Researcher: The target is a DUF2922 domain-containing protein from Phascolarctobacterium: MNVEKNLELYFKNEKGKTVTLVVKEPADGLELATVANAQKEIVAANVFTTSGGDLKEAAGASYVTKDVEPLA

The starting antibody Fv, numbered sequentially along each chain, is: VH: QVQLQQPGAELVRPGASVKLSCKASGYTDTFAYINWFKQRPDQGLEWIGRINPFSGDTHYNQKFKDKAILTVDRSSSTAYMQLSSLTSEDSAVYYCTRDPIELTPENDNEYWGQGTSVTVSS VL: DVVMTQTPLSLPVSLGDQASISCRSSQTLDDDDGDTELHWYLQKPGQSPKLLIYKVSNRASGVPDRFSGSGSGTDFTLKISRVEAEDLGVYFCSQDDYDSVTFGGGTKLEIK

The predicted pose of the binder on its target:
């Protein structure tokens, strides 16, 4: 019973490389426009720096579910 | 599988505008960039620009920023390029492409439409 | 903009020959992350371009192993170890630095 549900937010940095921010325990059923607007606000806030520069563009998002079944 | 459908030909008059379509078929794949290219027989391939269908954000080759407008209609899975103020220099084949999908490891190819031949004549 | 220069412009060959096509960029394409966005395409007559090699040396799906890419910095090479009739057409190199995509002028591979 180890199901992990995350919202992965994809961005392009100044060199065009994809950077992923992970939101744990996201709300279910978020609309695409809501997520895209939040990502644009994160870009505008300019609070993240990566090896390829600051975040420049919202590039996509996915719900990601990981089901971990321990062998022991 | 992803397929990109483009109309085969467009015949337009000088000074007019044309809106070229690029309809994607495929599922769950809403944010790979759609690129547009121009090819004339004697001038090779030129990149016009790209659009992110997730955000609607566009990147233009500066040569084309006053010529082309890229849009997307996600409800129909169709990307569009509008070319304005057409002249004979705009007569070319125009391709749309879709970048490889990084989230599916078995899909490492980019996809090309068959191209739309635009002829500008009086 | 990054200018891509291909040589030769025309490459006549006999079937079974080795072919080599050069692509030179006006500035280094290497980045600190090890991603070099240098790609090779083949356009056969009447068809759209098709990706052959991505990121210098990686063959796209379905591309035979007689095609190989190599190079770094500003100098890149596509090799075909034994040319077959299906390999004839125009080859382009390209670079993608996120802000722009530019292509070489093309190399026509043709029968002597």
């Amino acid at each position: 019973m180890n199901v992990e549900k995350n919202l992965e937010l994809y961005f392009k940095n100044e060199k065009g490389k994809t950077v992923t921010l992970v939101v744990k325990e996201p709300a279910d059923g978020l609309e695409l426009a809501t997520v895209a607007n939040a990502q644009k606000e994160i870009v505008a806030a300019n609070v993240f720096t990566t090896s390829g520069g600051d975040l420049k563009e919202a590039a996509g998002a996915s719900y990601v579910t990981k089901d971990v079944e321990p062998l022991a | 599988q992803v397929q990109l459908q483009q109309p085969g030909a467009e015949l337009v008059r000088p000074g007019a505008s044309v809106k070229l379509s690029c309809k994607a078929s495929g599922y769950t794949d809403t944010f790979a960039y759609i690129n547009w290219f121009k090819q004339r027989p004697d001038q090779g391939l030129e990149w016009i620009g790209r659009i992110n269908p997730f955000s609607g954000d566009t990147h233009y080759n500066q040569k084309f920023k006053d010529k082309a407008i890229l849009t997307v209609d996600r409800s129909s899975s169709t990307a569009y390029m509008q070319l304005s103020s057409l002249t004979s220099e705009d007569s070319a084949v125009y391709y749309c492409t879709r970048d490889p999908i990084e989230l599916t490891p078995e899909n490492d190819n980019e996809y090309w439409g068959q191209g739309t031949s635009v002829t500008v004549s009086s | 903009d990054v200018v891509m220069t291909q040589t030769p412009l025309s490459l006549p060959v006999s079937l079974g020959d080795q072919a080599s096509i050069s692509c030179r960029s006006s500035q280094t394409l290497d980045d600190d992350d090890g991603d070099t966005e240098l790609h090779w395409y083949l356009q056969k007559p009447g068809q759209s371009p098709k990706l052959l090699i991505y990121k210098v040396s990686n063959r796209a799906s379905g591309v035979p192993d007689r095609f190989s890419g190599s190079g770094s910095g500003t100098d890149f090479t596509l090799k075909i170890s034994r040319v077959e009739a299906e390999d004839l057409g125009v080859y382009f190199c390209s670079q993608d630095d996120y802000d722009s995509v530019t292509f070489g002028g093309g190399t026509k591979l043709e029968i002597k």

Modeller: All structures and outcomes here are a model's predictions, plausible but unverified by measurement.

Researcher: Does heavy D57N/light Y98K give better predicted affinity than the starting parent?

Modeller: No, poorer. In the parent, heavy D57 sits against the like-charged target E57, while light Y98 hydrogen-bonds to that glutamate and packs against target K12 and G16. The mutant cannot be placed reliably. A lysine beside target K12 may cost more than neutralizing the aspartate saves.

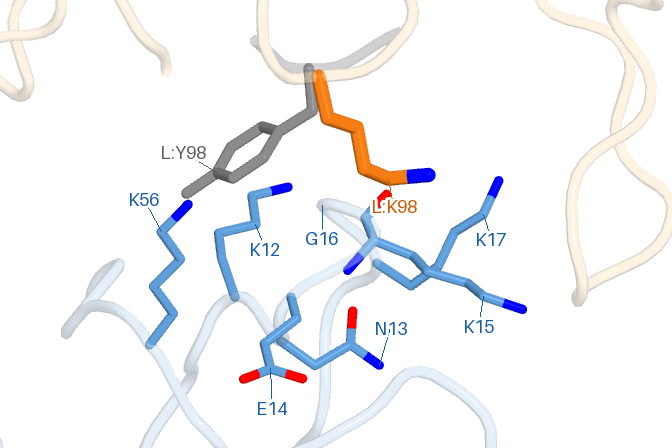
Light Y98K overlaid on the parent's pose near target K12, G16 and K56, with the old side chain gray, the new one orange and target residues blue. Each close-up shows one of several predicted models, with close polar atoms joined by dashes; only those that persist from model to model count as bonds in the text.

Researcher: Would light V101M leave predicted binding unaffected?

Modeller: Yes, essentially. Neither side chain at this CDR-L3 position keeps contact with the target. The parent retains valine.

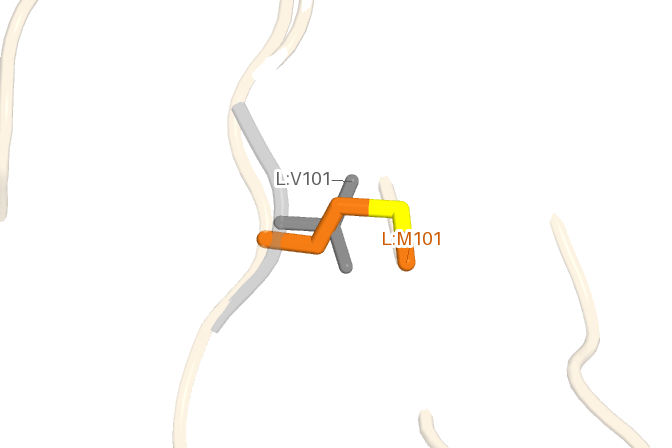
Light V101M, with no target residue close enough to draw.

Researcher: Does heavy F54I make the Fv a weaker binder in the model?

Modeller: Yes, weaker. This CDR-H2 ring lies between target helix residues L32, A36 and Q39 and target strand residues A58 to A61. Isoleucine yields no dependable pose, perhaps because it is too small to bridge them.

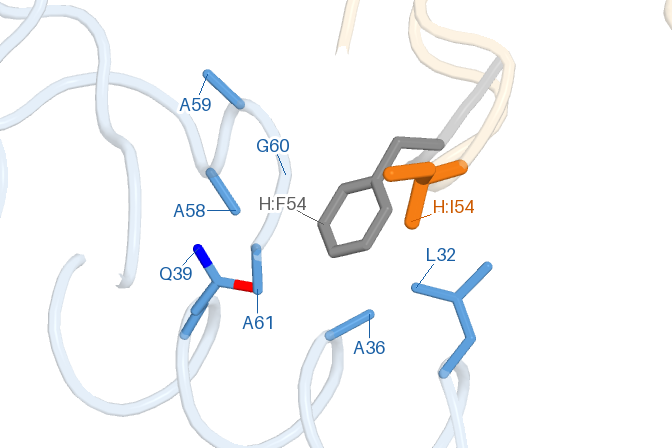
Heavy F54I beside target L32, A36, Q39 and A58 to A61.

Researcher: Does heavy F54V/D57E cost any predicted binding?

Modeller: Yes, some is lost. The mutant's placement is uncertain, but valine removes the bridging ring and glutamate keeps a negative charge near target E57. Either could contribute.

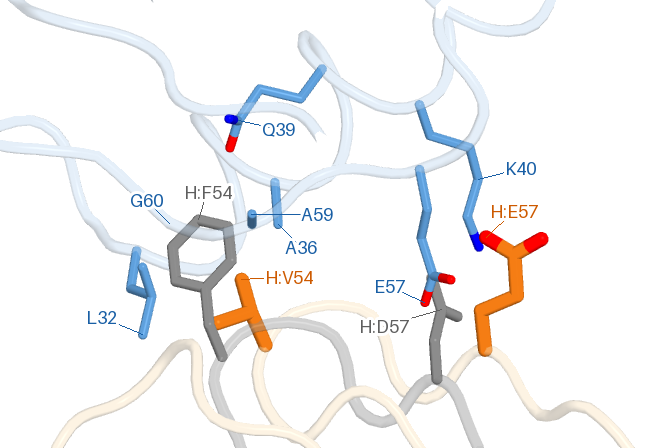
Heavy F54V/D57E with target L32, A36, Q39 and E57.

Researcher: Is heavy G56D/T58I predicted to be stronger, weaker or unchanged?

Modeller: Stronger, and it becomes the parent. Neither CDR-H2 position had a lasting contact before. Now heavy D56 forms a salt bridge with target K40, a plausible source of the gain, though heavy I58 could help without touching the target. Nearby, heavy N52 gains a hydrogen bond to target E57 as heavy Y33 loses one.

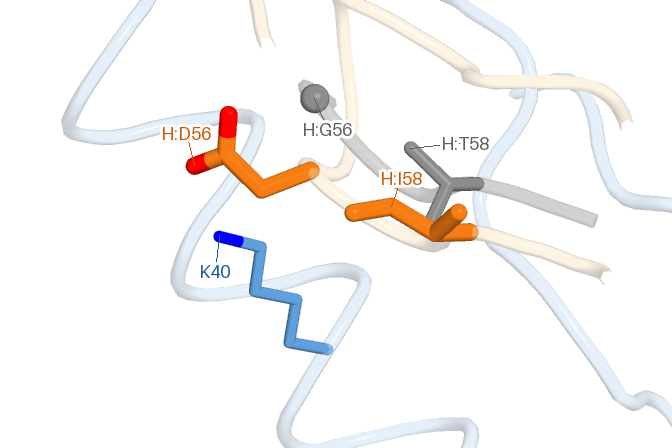
Heavy G56D/T58I with target K40.

Researcher: Is the Fv expected to bind better with heavy S55R?

Modeller: No, far worse. The serine rests against target A58 and bonds to target K40 through its backbone. Arginine leaves no trustworthy pose; its bulk and positive charge probably fit badly beside that lysine.

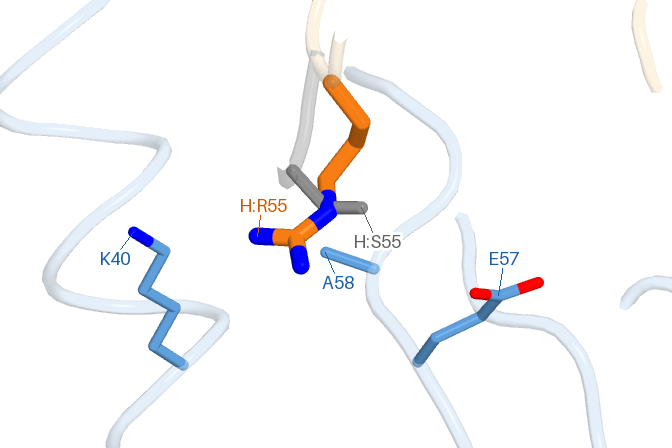
Heavy S55R near target K40, E57 and A58.

Researcher: Does heavy F54V/light D35G improve on the parent's computed affinity?

Modeller: No, it is poorer. Valine still touches target A58 to G60 but loses the helix contacts with target L32, A36 and Q39, and heavy S55 loses its bond to target K40. Light position 35 keeps its backbone bond to target K17, so the missing ring is the likelier cause.

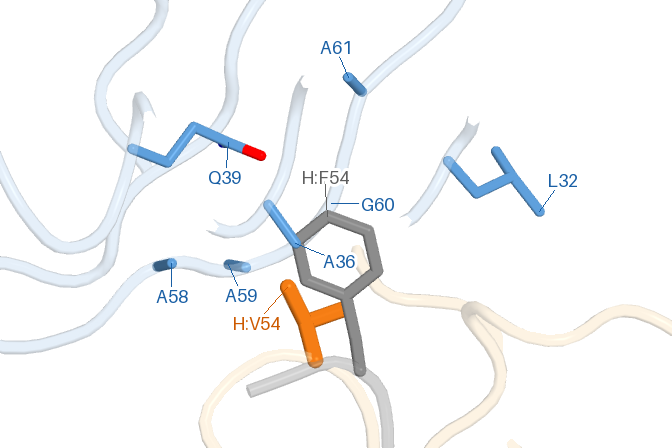
Heavy F54V with target L32, A36, Q39 and A58 to A61.

Researcher: Is it true that light Y98L leaves modelled binding unaffected?

Modeller: No, it rises, and this becomes the parent. Leucine in CDR-L3 gives up tyrosine's contact with target G16 and hydrogen bond to target E57, but packs against target K12, K56 and E57, plausibly along their hydrocarbon stems. Heavy Y33 regains its bond to target E57.

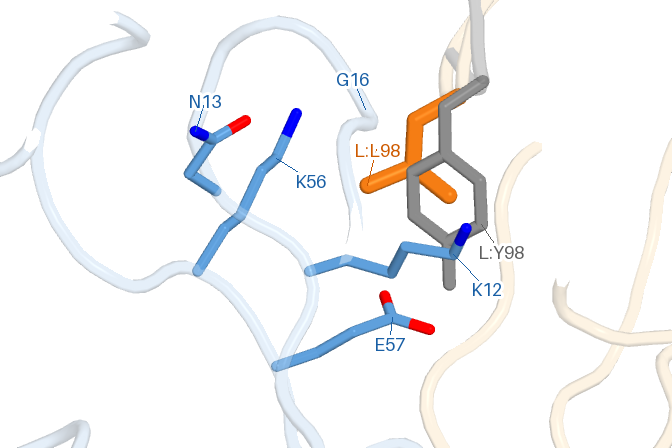
Light Y98L among target K12, G16, K56 and E57.

Researcher: Does heavy S55L weaken predicted binding?

Modeller: Yes. Leucine reaches target A36 but loses the backbone bond to target K40 and the contact with target A58. Heavy N52 also trades its bond to target E57 for one to the target A59 backbone, suggesting that the larger side chain shifts the loop.

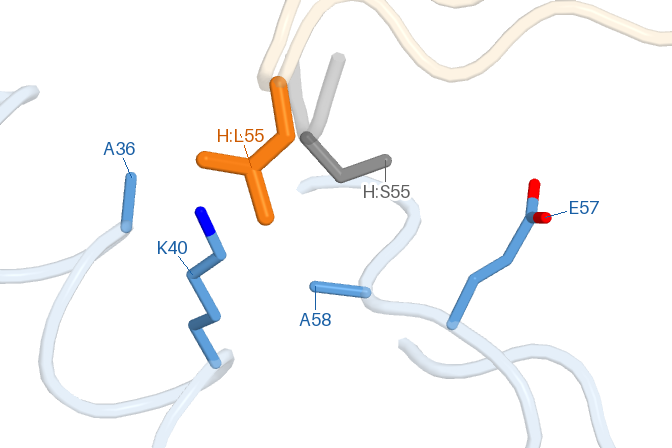
Heavy S55L near target A36, K40, E57 and A58.

Researcher: Is there a predicted binding cost to heavy I101V/light T36I?

Modeller: Yes, binding drops. In CDR-H3, heavy I101 touches target A59 and makes a backbone hydrogen bond to target K12; here valine keeps neither. Light position 36, previously out of contact, only grazes target K17. The two effects cannot be separated.

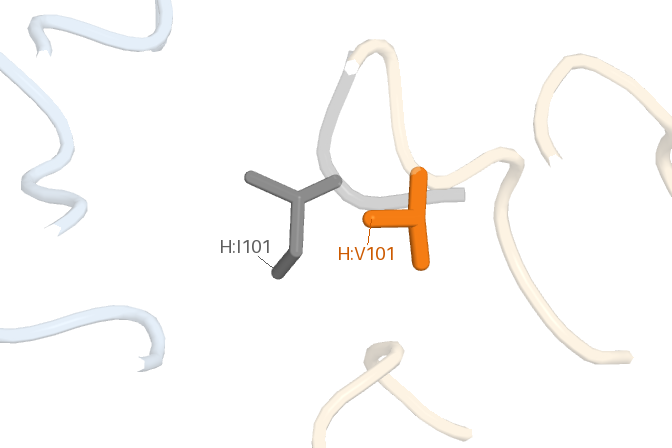
Heavy I101V, with the parent overlaid on the mutant's pose and no target residue close enough to draw.

Researcher: Where does the model put heavy F54W/light L98K: stronger, weaker or unchanged?

Modeller: Much weaker. Tryptophan adds contacts with target V35 and A61 and a hydrogen bond to target Q39. Light K98 leaves target K12, K56 and E57 for target E14 and K15. Repulsion among lysines or strain from the larger ring could be responsible; extra contacts alone guarantee nothing.

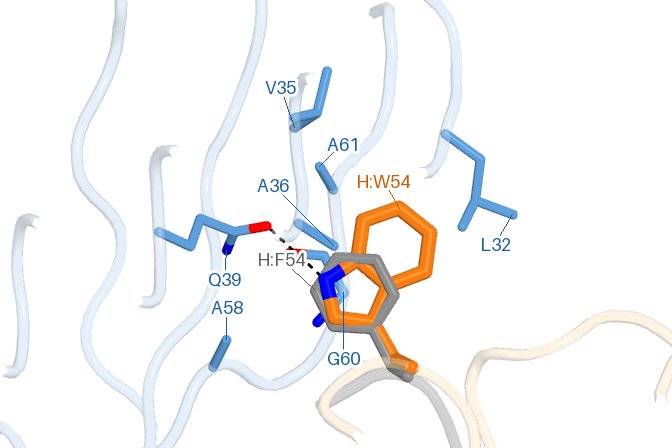
Heavy F54W with target L32, V35, A36, Q39 and A61.

Researcher: Does the modelled Fv bind better with heavy E102T/light D33G?

Modeller: No, worse. Heavy E102 makes a salt bridge with target K12 and a hydrogen bond to target T18, whereas threonine meets target Y10 and the target A59 backbone. Light D33's hydrogen bond to target S51 dwindles to a glancing contact. Both lost acids may matter on this lysine-rich surface.

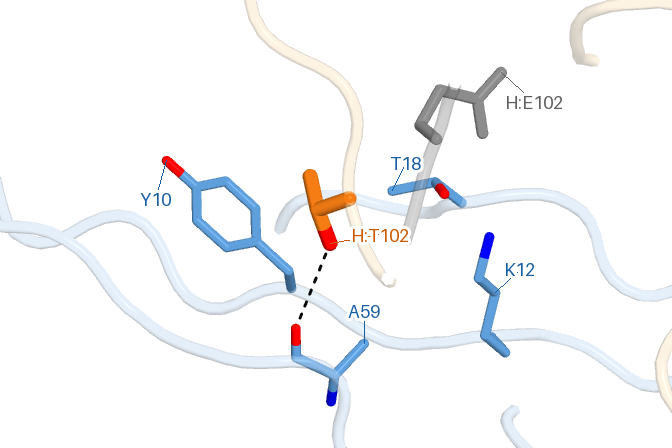
Heavy E102T with target Y10, K12, T18 and A59.

Researcher: Does heavy Y33N have better predicted affinity than the parent?

Modeller: No, poorer. This CDR-H1 tyrosine lies against target K12 and hydrogen-bonds to target E57. Asparagine seems too short for either job and merely brushes the glutamate. Heavy I101 also loses its hold on target K12 and A59.

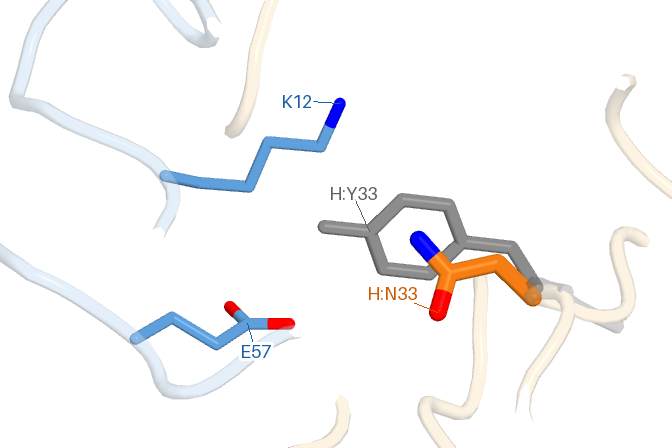
Heavy Y33N with target K12 and E57.

Researcher: Would heavy S55N/D57G with light D33Y leave computed binding as it is?

Modeller: No, it falls sharply. Heavy N55 bonds to the target A58 backbone instead of target K40, heavy G57 loses touch with target E57, and light Y33 replaces a hydrogen bond to target S51 with packing. Heavy D56 loses its salt bridge and heavy N52 changes partners, so CDR-H2 may be sitting differently.

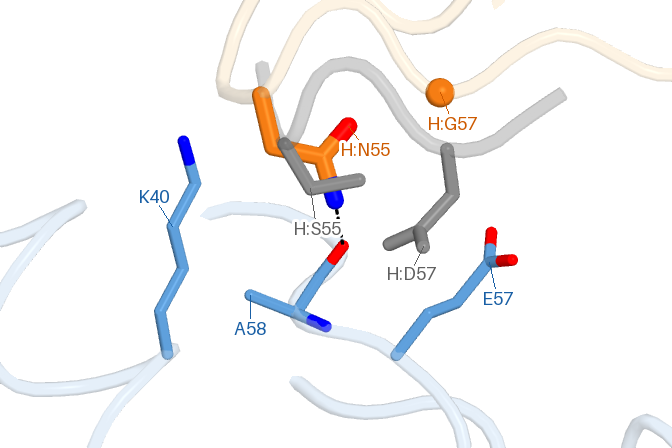
Heavy S55N/D57G near target K40, E57 and A58.

Researcher: Is heavy N52D/D57F expected to make a weaker binder?

Modeller: Yes, far weaker, with no convincing pose. Heavy N52 hydrogen-bonds to target E57 and the target A58 backbone. Aspartate lacks the amide donor and brings negative charge toward that glutamate, which may outweigh removing the like charge at heavy position 57.

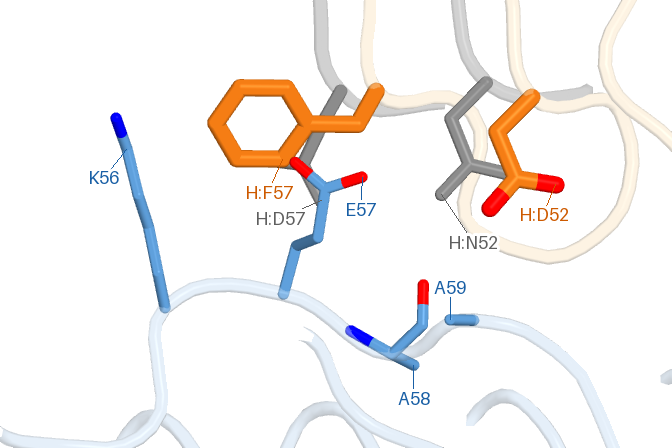
Heavy N52D/D57F with target K56, E57, A58 and A59.

Researcher: Does heavy D57F/I101V with light L98Y cost any predicted binding?

Modeller: No, it gains, and all three enter the parent. Heavy F57 packs against target K56 and E57, plausibly relieving the aspartate's repulsion. Heavy V101 keeps the backbone bond to target K12 but loses target A59. Light Y98 again bonds to target E57 and covers target K12 and E14 to G16. Heavy D56 loses its salt bridge, and no single mutation can take the credit.

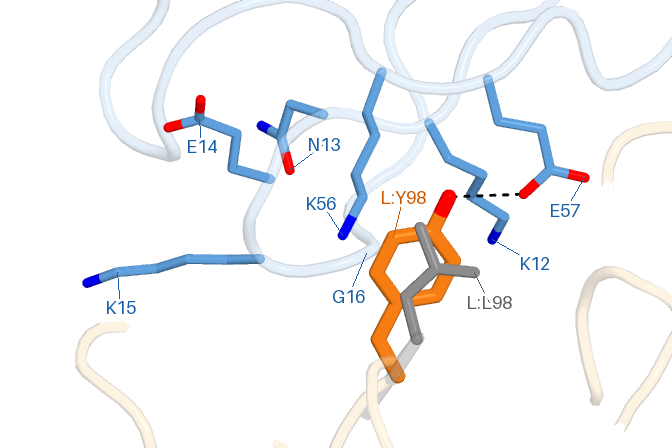
Light L98Y among target K12 to G16, K56 and E57.

Researcher: Is heavy F31Y/S55K with light D35L stronger, weaker or unchanged in the predictions?

Modeller: Much weaker, and its pose is unresolved. In the parent, heavy F31 touches target Y10, G60 and A61, heavy S55 sits against target K40 and A58, and light D35 pairs with target K17. Adding a lysine beside one target lysine and removing an acid from another could both hurt.

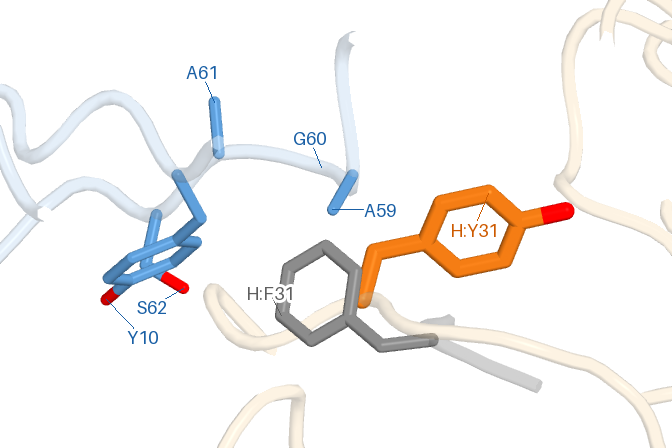
Heavy F31Y near target Y10, G60 and A61.

Researcher: Is binding predicted to be better with heavy D29F/D108N?

Modeller: Yes, better, and both mutations are kept. Neither position, in CDR-H1 and CDR-H3 respectively, holds a target contact before or after. Heavy T30 now meets target L32, while heavy F31 leaves target Y10, G60 and A61. These contacts do not explain the gain.

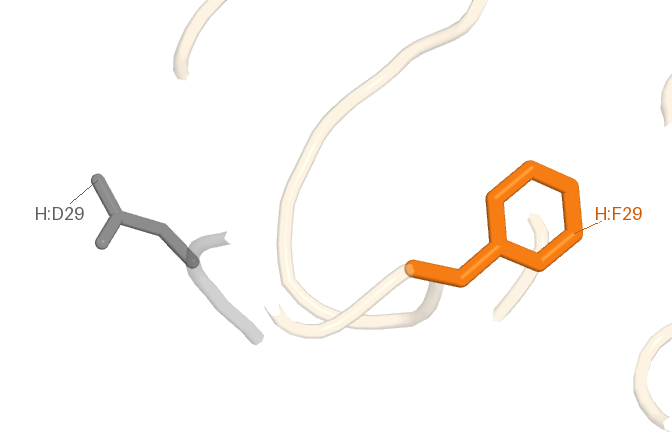
Heavy D29F, with the parent overlaid on the mutant's pose and no target residue within drawing range.

Researcher: Which design comes out best overall?

Modeller: That last mutant, predicted to bind far better than the start. It carries heavy D29F/G56D/D57F/T58I/I101V/D108N with the original light chain: VH: QVQLQQPGAELVRPGASVKLSCKASGYTFTFAYINWFKQRPDQGLEWIGRINPFSDFIHYNQKFKDKAILTVDRSSSTAYMQLSSLTSEDSAVYYCTRDPVELTPENNNEYWGQGTSVTVSS VL: DVVMTQTPLSLPVSLGDQASISCRSSQTLDDDDGDTELHWYLQKPGQSPKLLIYKVSNRASGVPDRFSGSGSGTDFTLKISRVEAEDLGVYFCSQDDYDSVTFGGGTKLEIK

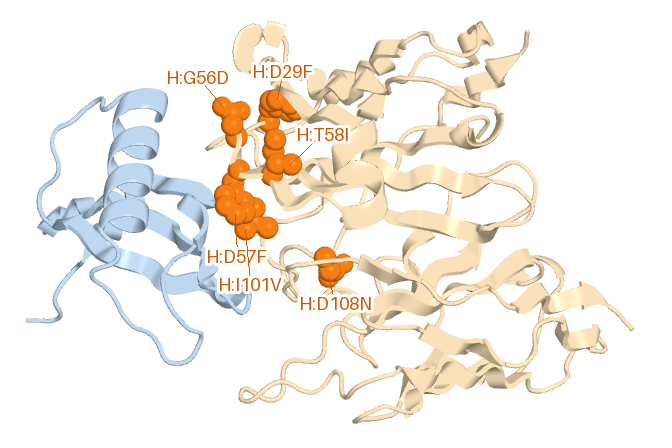
The whole final complex, with the target pale blue, the binder pale orange and side chains that differ from the start as orange spheres.

Researcher: What does this target want from a binder?

Modeller: The predictions favor phenylalanine at heavy 54, spanning the target's helix and strand, beside a small serine at heavy 55. Around target E57 they favor neutral hydrogen-bond donors, namely heavy Y33, heavy N52 and light Y98, with heavy F57 packed alongside. Leucine also serves at light 98, and beats tyrosine in the one direct comparison.

The target's lysines are met largely by acids: light D31 and D35 pair with target K17, light D32 with target K15, and light D99 with target K56. In CDR-H3, the heavy V101 backbone holds target K12 and heavy E102 bonds to target T18.

The predictions argue against smaller aliphatic residues at heavy 54, larger residues at heavy 55, and shortening heavy Y33. Lysine at light 98 and aspartate at heavy 52 also look unfavorable, though both appear only alongside other mutations.